Side-chain edits in a minibinder against a putative pre-16S rRNA nuclease

The starting design was a 92-residue helical minibinder, set against a putative pre-16S rRNA nuclease from the bacterial candidate phyla. All structures and binding effects were predicted from modelled interfaces, and none was measured.

Target sequence: MKKFLGIDYGTRRIGLAFNVASLAEPFLVIANKTSEENPIANEEVLSKIANICQEKAINEIVLGISEAQMALKIKDFAVLLEKKTSLPVNMIDETLSSYEVGRRMKEAGFSLKKRQGQIDHYSAALILEDFLENLPL

Starting binder: SKKKKKGSDEEEEEELREKYEKDGVKLGKKVLKALKKARKSKPRKALKILRKAWKKILKLQKKMYAVPGASGSFPAEKAEIVKLWIEHAKAL

Folding the sequences together gives this model.
Amino acid sequence: MKKFLGIDYGTRRIGLAFNVASLAEPFLVIANKTSEENPIANEEVLSKIANICQEKAINEIVLGISEAQMALKIKDFAVLLEKKTSLPVNMIDETLSSYEVGRRMKEAGFSLKKRQGQIDHYSAALILEDFLENLPL
Amino acid sequence: SKKKKKGSDEEEEEELREKYEKDGVKLGKKVLKALKKARKSKPRKALKILRKAWKKILKLQKKMYAVPGASGSFPAEKAEIVKLWIEHAKAL
């Protein structure tokens, strides 16, 4: 069974998930750190993700593109990840999945801003689950 | 543990906690039905049923996690889904 790391990229936080059998589990939310020289993610962040990939024996990365205004940053992040990890990065459009979650929080009367950082690893798990659903057995 | 004179945000949070607790009970029952159906189904259909149930758990857990004091782990349901998944995947 291939091992996948699902990632929900954000400028402040990055959500991580990996598969158990063929089912996605939320794993971790890490702080994203940036600078003028590293506006997408600094070396510390990239090294942390690479170390997780080694520890979990990850074969491929699944990176969600969840918002159009973030699309360029997420594509740049994919390049940095591939360089740092030497792993294939699969890009997947999760606009519907992210929209559905954000919409439900608004319907429940909560500001998405208050809770966004606390749910990133669940967002990563939903991204990965959608990818796994479409894989051949 | 409950009667605080605070703004409407705390009243909304308590209502959501109560709603999500009820949603958790309902989902637990639906997952048990899905497990019974998956046990009687051919492998490919069983895997579709199990993944659908797993997704529903993740979606509700995400909502619960966003609300302070709400909780839902579904450990028995998740363990059984993984067990049946492995069994049916081997049968393919």
């Amino acid at each position: 069974m291939k091992k996948f790391l699902g990632i929900d990229y954000g400028t402040r936080r990055i959500g991580l998930a990996f598969n158990v059998a063929s089912l996605a589990e939320p794993f971790l939310v890490i702080a994203n750190k940036t600078s003028e020289e590293n506006p997408i993610a600094n070396e510390e962040v990239l090294s942390k993700i690479a170390n997780i990939c080694q520890e979990k024996a990850i074969n491929e990365i699944v990176l969600g593109i969840s918002e159009a205004q973030m699309a360029l940053k997420i594509k740049d992040f994919a390049v940095l990840l591939e360089k740092k990890t030497s792993l294939p990065v699969n890009m997947i459009d999760e606009t519907l999945s992210s929209y559905e979650v954000g919409r439900r929080m608004k319907e429940a009367g909560f500001s998405l801003k208050k809770r966004q950082g606390q749910i990133d690893h669940y967002s990563a798990a939903l991204i990965l689950e959608d990818f796994l659903e479409n894989l051949p057995l | 543990s409950k009667k605080k004179k605070k703004g409407s945000d705390e009243e909304e949070e308590e209502e959501l906690r109560e709603k999500y607790e009820k949603d958790g009970v309902k989902l637990g029952k639906k997952v048990l039905k899905a497990l019974k159906k998956a046990r009687k189904s051919k492998p490919r259909k069983a895997l579709k049923i199990l993944r659908k149930a797993w997704k529903k758990i993740l979606k509700l857990q995400k909502k619960m996690y966003a609300v302070p004091g709400a909780s839902g782990s579904f450990p028995a349901e998740k363990a059984e889904i993984v067990k049946l998944w492995i069994e049916h995947a081997k049968a393919l």

The binder's second helix lay along the target helix that carries Tyr122, Leu126 and Glu129. Its third helix touched the target's loop and strand from Ser22 to Glu25. Each round edited the best design so far, called the reference.

Round 1. The edits were arginine 51 to lysine and glutamine 61 to arginine. Arg51 had hydrogen-bonded to the backbone of target Ser22 and formed a salt bridge with target Glu129, while Gln61 had touched target Tyr122. The pair probably left the binder holding much less tightly, and no reliable pose emerged. Lysine keeps the charge but offers fewer hydrogen bonds than arginine, which may have mattered, although either edit could be responsible.

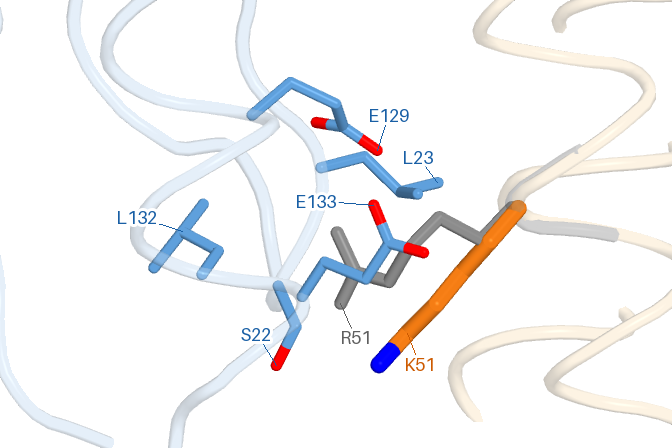
Arginine 51 to lysine, overlaid on the earlier pose near target Ser22 and Glu129, with the old side chain gray, the new one orange and target residues blue. These views use one predicted model apiece and draw its polar contacts as dashes; the text follows the consensus of the predictions, so the two can differ.

Round 2. Aspartate 9 went to tryptophan and lysine 62 to asparagine. Asp9 had no lasting target contact, whereas Lys62 had lain against target Val101, Ile119, Tyr122 and Ser123, hydrogen-bonding to the serine. In the model, the variant bound about as favorably as the reference and was not kept. Trp9 made no steady contact, and Asn62 touched only target Tyr122 and Leu126. Removing a charge from greasy surroundings may have offset the shorter reach.

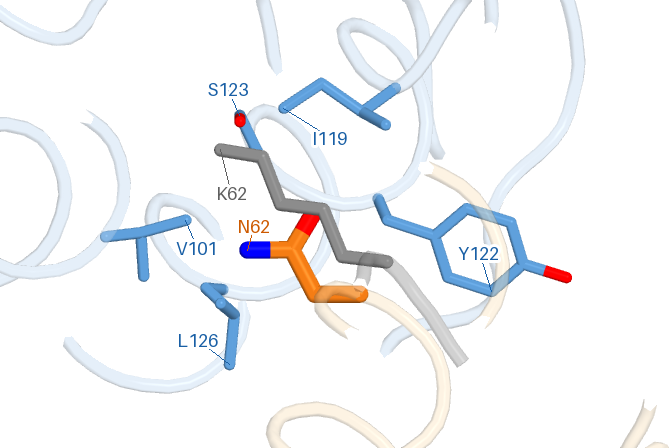
Lysine 62 to asparagine, with target Val101, Ile119, Tyr122, Ser123 and Leu126.

Round 3. Aspartate 9, free of steady contacts, went to tyrosine, and lysine 78, which paired with target Glu25, went to asparagine. Once these were introduced, the predicted interaction weakened sharply, with no dependable placement. Position 9 had tolerated tryptophan, so the likelier cause was removing the charge that complemented Glu25.

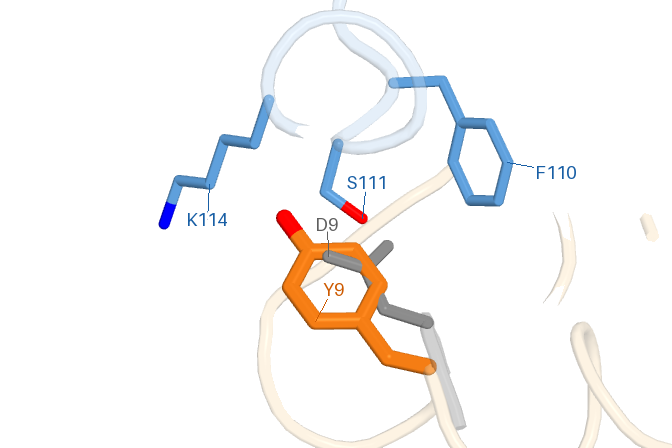
Aspartate 9 to tyrosine, with target Phe110, Ser111 and Lys114.

Round 4. The edits were lysine 59 to glutamine and lysine 78 to asparagine. The lysines had met target Leu126 and Glu25, respectively. The prediction was a far looser binder of uncertain pose. Asn78 was again the suspect, leaving the effect of Gln59 unknown.

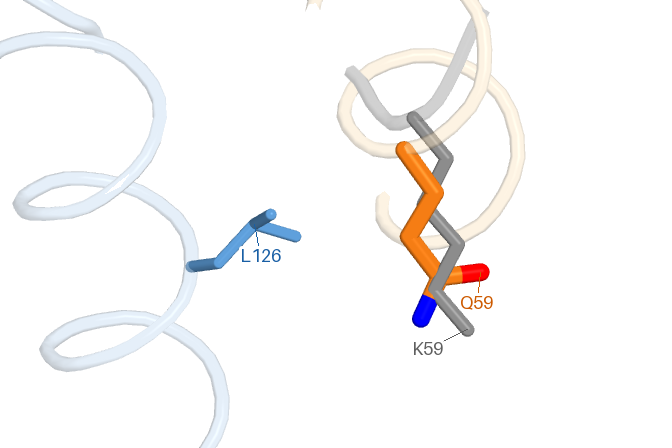
Lysine 59 to glutamine, with target Leu126.

Round 5. The binder was altered by leucine 58 to valine and alanine 66 to valine. Leu58 had nestled against target Pro26, Ala125 and Leu126, and Ala66 had grazed target Met105, Arg115 and Ile119. Its modelled grip loosened greatly, and its position became unclear. Valine may have been too short at 58, and its branching close to the backbone suits a helix poorly at either site.

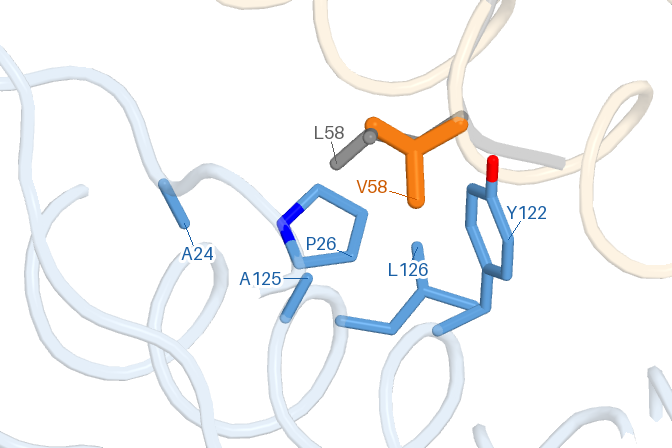
Leucine 58 to valine, overlaid on the earlier pose near target Pro26, Ala125 and Leu126.

Round 6. Arginine 51, the partner of target Ser22 and Glu129, went to tryptophan, and valine 67, which brushed target Arg115, went to alanine. These edits probably left binding far weaker, and no trustworthy complex was obtained. Tryptophan cannot form a salt bridge, so position 51 seemed the likelier cause.

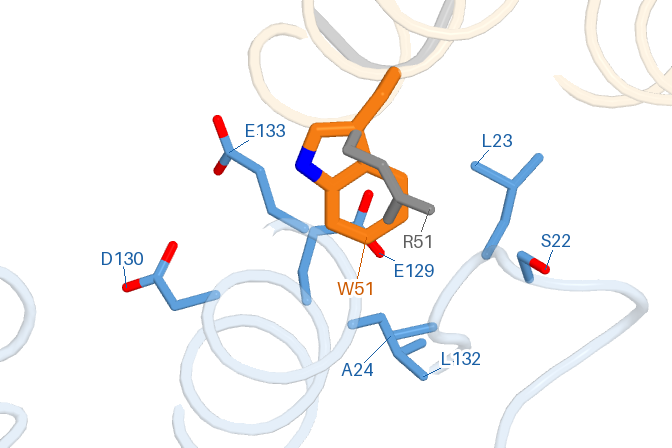
Arginine 51 to tryptophan, overlaid on the earlier pose near target Ser22, Glu129 and Glu133.

Round 7. The edits were arginine 51 to glutamate and tryptophan 54 to arginine. Beside Arg51's salt bridge, Trp54 had covered target Leu23, Ala24, Glu25 and Glu129 and hydrogen-bonded to the Ala24 backbone. The modelled variant bound much less favorably than the reference and found no convincing pose. Glu51 would face like charges, and Arg54 would give up a broad aromatic surface. Either might have sufficed.

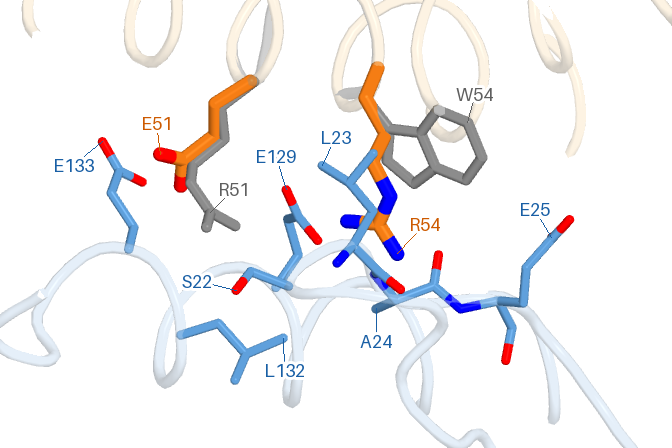
Arginine 51 to glutamate and tryptophan 54 to arginine, overlaid on the earlier pose near target Leu23, Ala24 and Glu129.

Round 8. Arginine 51 went to alanine and lysine 55 to serine. The old residues had formed salt bridges, Arg51 with target Glu129 and Lys55 with target Asp130 and Glu133. With both edits in place, the computed interaction weakened severely and the pose was uncertain. Small neutral side chains presumably left this acidic patch without partners.

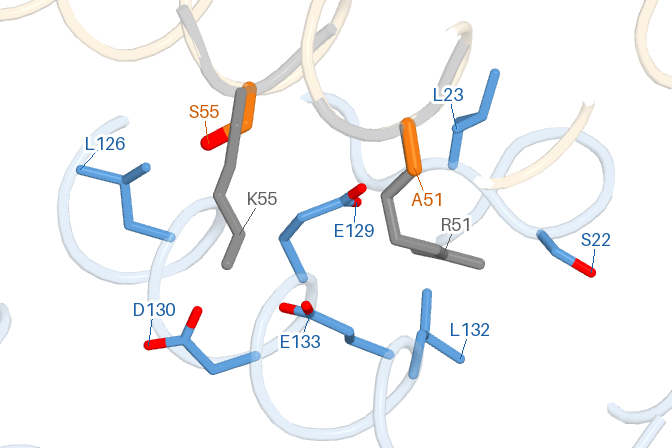
Arginine 51 to alanine and lysine 55 to serine, overlaid on the earlier pose near target Glu129, Asp130 and Glu133.

Round 9. Glutamine 61, resting on target Tyr122, went to leucine, and lysine 78, paired with target Glu25, went to asparagine. The forecast was much looser binding, without a reliable pose. Every variant carrying Asn78 had fared this way, which implicated the loss of Lys78, though that edit was never tested alone.

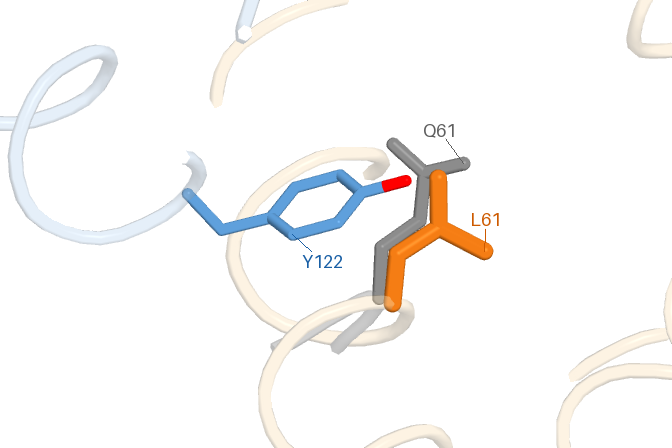
Glutamine 61 to leucine, with target Tyr122.

Round 10. The binder was altered by glutamate 15 to lysine and lysine 62 to methionine. Glu15 had no steady contact, and Lys62 had sat among target Val101, Ile119, Tyr122 and Ser123. The predicted grip tightened greatly, and this variant became the reference. Met62 kept those neighbors but lost the hydrogen bond to Ser123. Methionine offers similar reach without a charge to bury, a plausible advantage here. Lys15 made no steady contact, but its contribution could not be excluded.

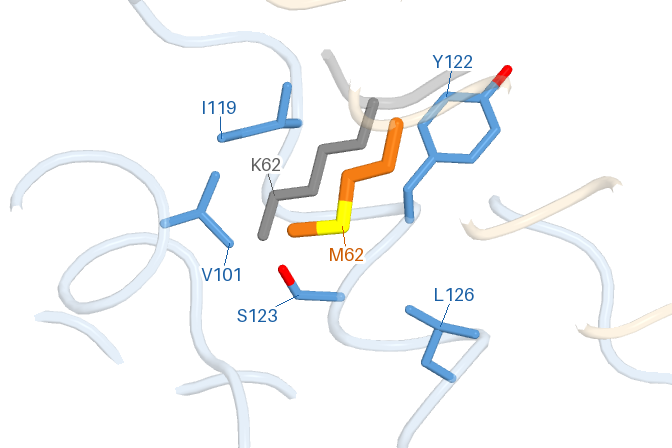
Lysine 62 to methionine, with target Val101, Ile119, Tyr122 and Ser123.

Round 11. Leucine 47, touching target Leu137, went to isoleucine, as did methionine 62, in the pocket by target Ile119. The pair probably left the binder holding much less tightly. Ile47 still met Leu137. Ile62 kept target Val101 and Tyr122 and gained Leu126, but lost Ile119 and Ser123. Like asparagine, it may have lacked methionine's reach, although Ile47 could share the blame.

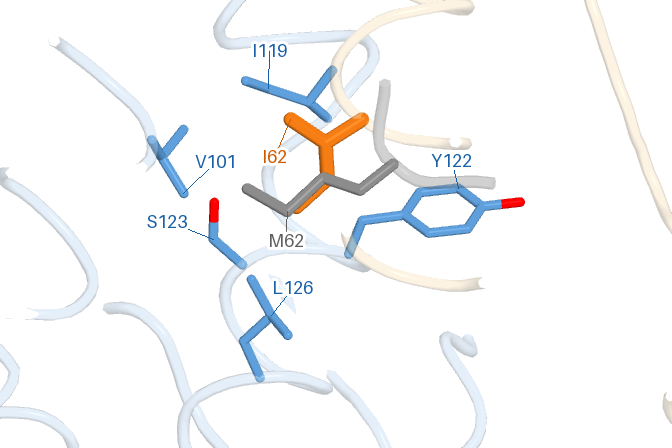
Methionine 62 to isoleucine, with target Val101, Ile119, Tyr122, Ser123 and Leu126.

Round 12. The edits were aspartate 9 to asparagine and leucine 92 to valine. Asp9 had no regular partner, and Leu92 had only skimmed target Leu137. In the model, the variant bound about as favorably as the reference, which was retained. Val92 rested on Leu137 and Asn9 made no steady contact, suggesting that these peripheral sites mattered little.

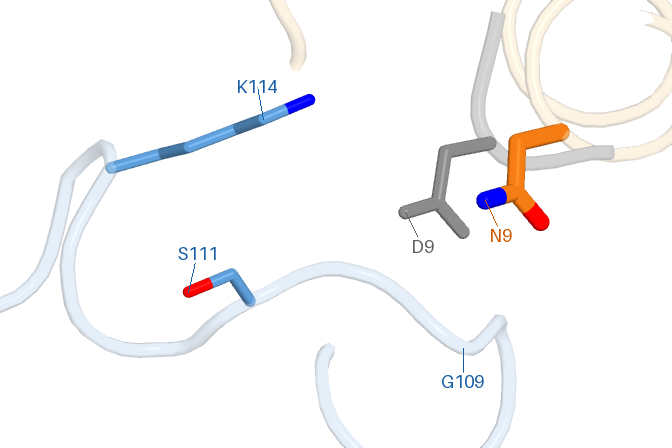
Aspartate 9 to asparagine, with target Gly109, Ser111 and Lys114.

Round 13. Leucine 58 went to tyrosine and methionine 62 back to lysine. Leu58 had touched target Pro26, Tyr122, Ala125 and Leu126, next to Met62's pocket. Once both were introduced, the predicted interaction weakened markedly and no credible pose remained. Lys62 had been compatible with the starting pose, so crowding by the bulky Tyr58 may have added to any cost of restoring the charge.

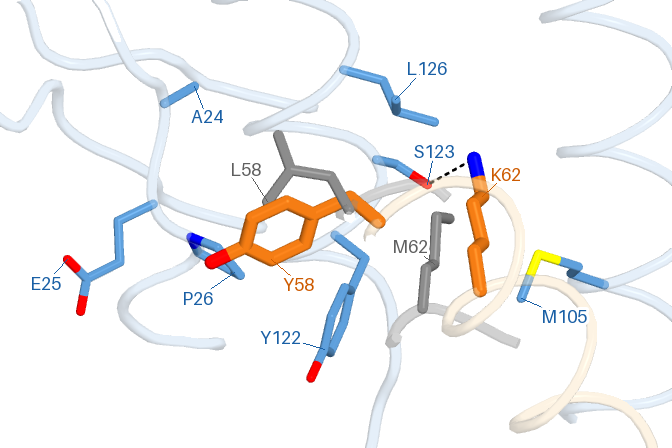
Leucine 58 to tyrosine and methionine 62 to lysine, with target Pro26, Tyr122, Ser123 and Leu126.

Round 14. The edits were leucine 35 to isoleucine and glutamine 61 to glutamate. Leu35 had no steady target contact, and Gln61 had leaned on target Tyr122. The prediction was a tighter binder, which became the reference. Glu61 still touched Tyr122, Ile35 made no lasting contact, and binder Trp54 lost its contact with target Glu129. These contacts did not explain the gain, and neither edit was isolated.

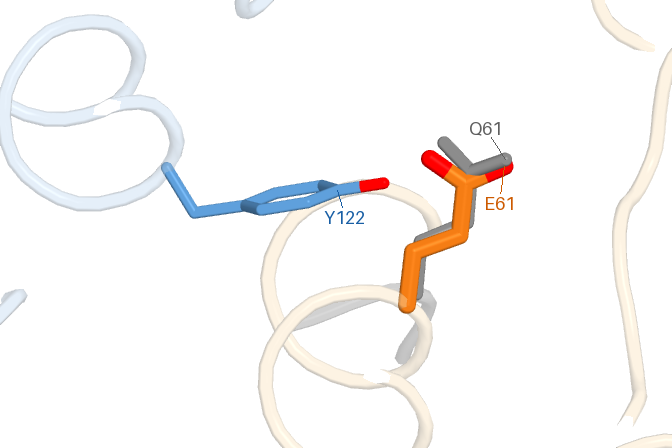
Glutamine 61 to glutamate, with target Tyr122.

Round 15. The binder was altered by methionine 64 to glutamine and alanine 70 to methionine, neither site having a steady target contact. Its computed grip stayed about the same, and the edits were dropped. The new side chains also stayed clear of the target, which likely explained the result.

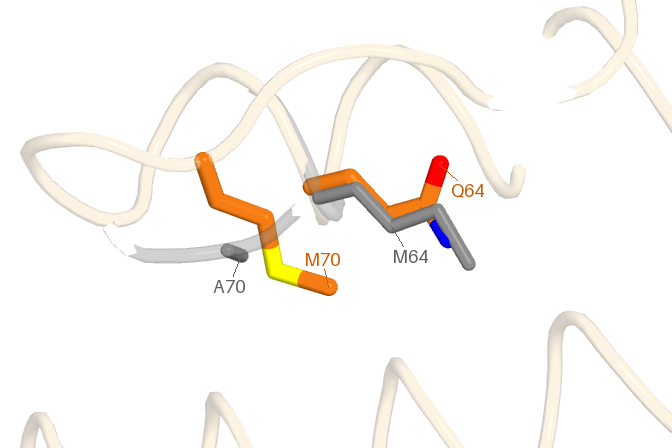
Methionine 64 to glutamine and alanine 70 to methionine, with no target residue close enough to draw.

Round 16. Glutamate 18 went to lysine and methionine 64 to glutamine. Neither had engaged the target steadily. The edits probably left binding about as tight as before, and the reference stood. Neither replacement found a partner, so even a charge reversal seemed to matter little at this distance.

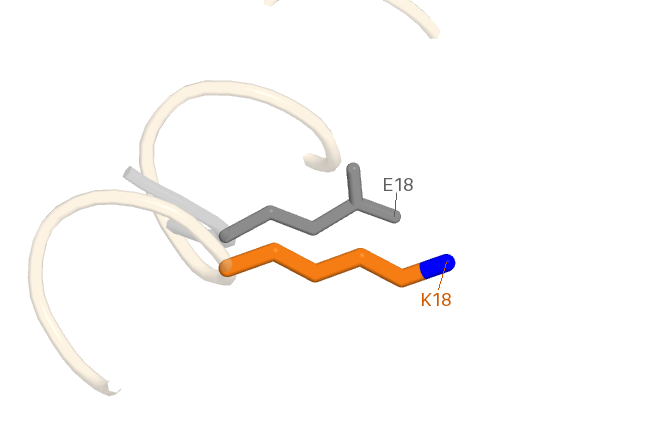
Glutamate 18 to lysine, with no target residue close enough to draw.

The best design came from round 14 and carried glutamate 15 to lysine, leucine 35 to isoleucine, glutamine 61 to glutamate and lysine 62 to methionine. It had a confidently modelled interface and was predicted to bind far better than the start.

Final binder: SKKKKKGSDEEEEEKLREKYEKDGVKLGKKVLKAIKKARKSKPRKALKILRKAWKKILKLEMKMYAVPGASGSFPAEKAEIVKLWIEHAKAL

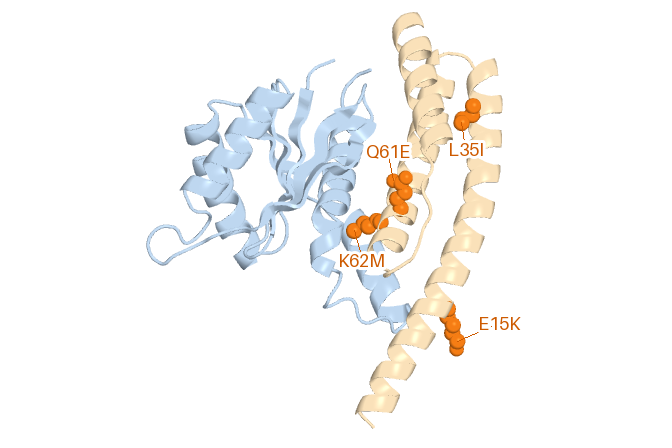
The final complex, with the target pale blue, the binder pale orange and side chains that differ from the start as orange spheres.

Although paired edits left individual credit uncertain, the predictions favored positive side chains opposite the target's acids: Arg51 at Glu129, Lys55 at Asp130 and Glu133, and Lys78 at Glu25. Between these, they favored aromatic Trp54 over target Leu23 and Ala24, medium-sized Leu58 against target Ala125 and Leu126, and long, uncharged Met62 in the pocket by target Val101 and Ile119. The best design also placed Glu61 beside target Tyr122, while binder Tyr65 and Trp85 made contacts that were never tested. The predictions argued against removing those positive charges, replacing Arg51 even with lysine, shrinking or enlarging Leu58, or putting a short, branched side chain at 62.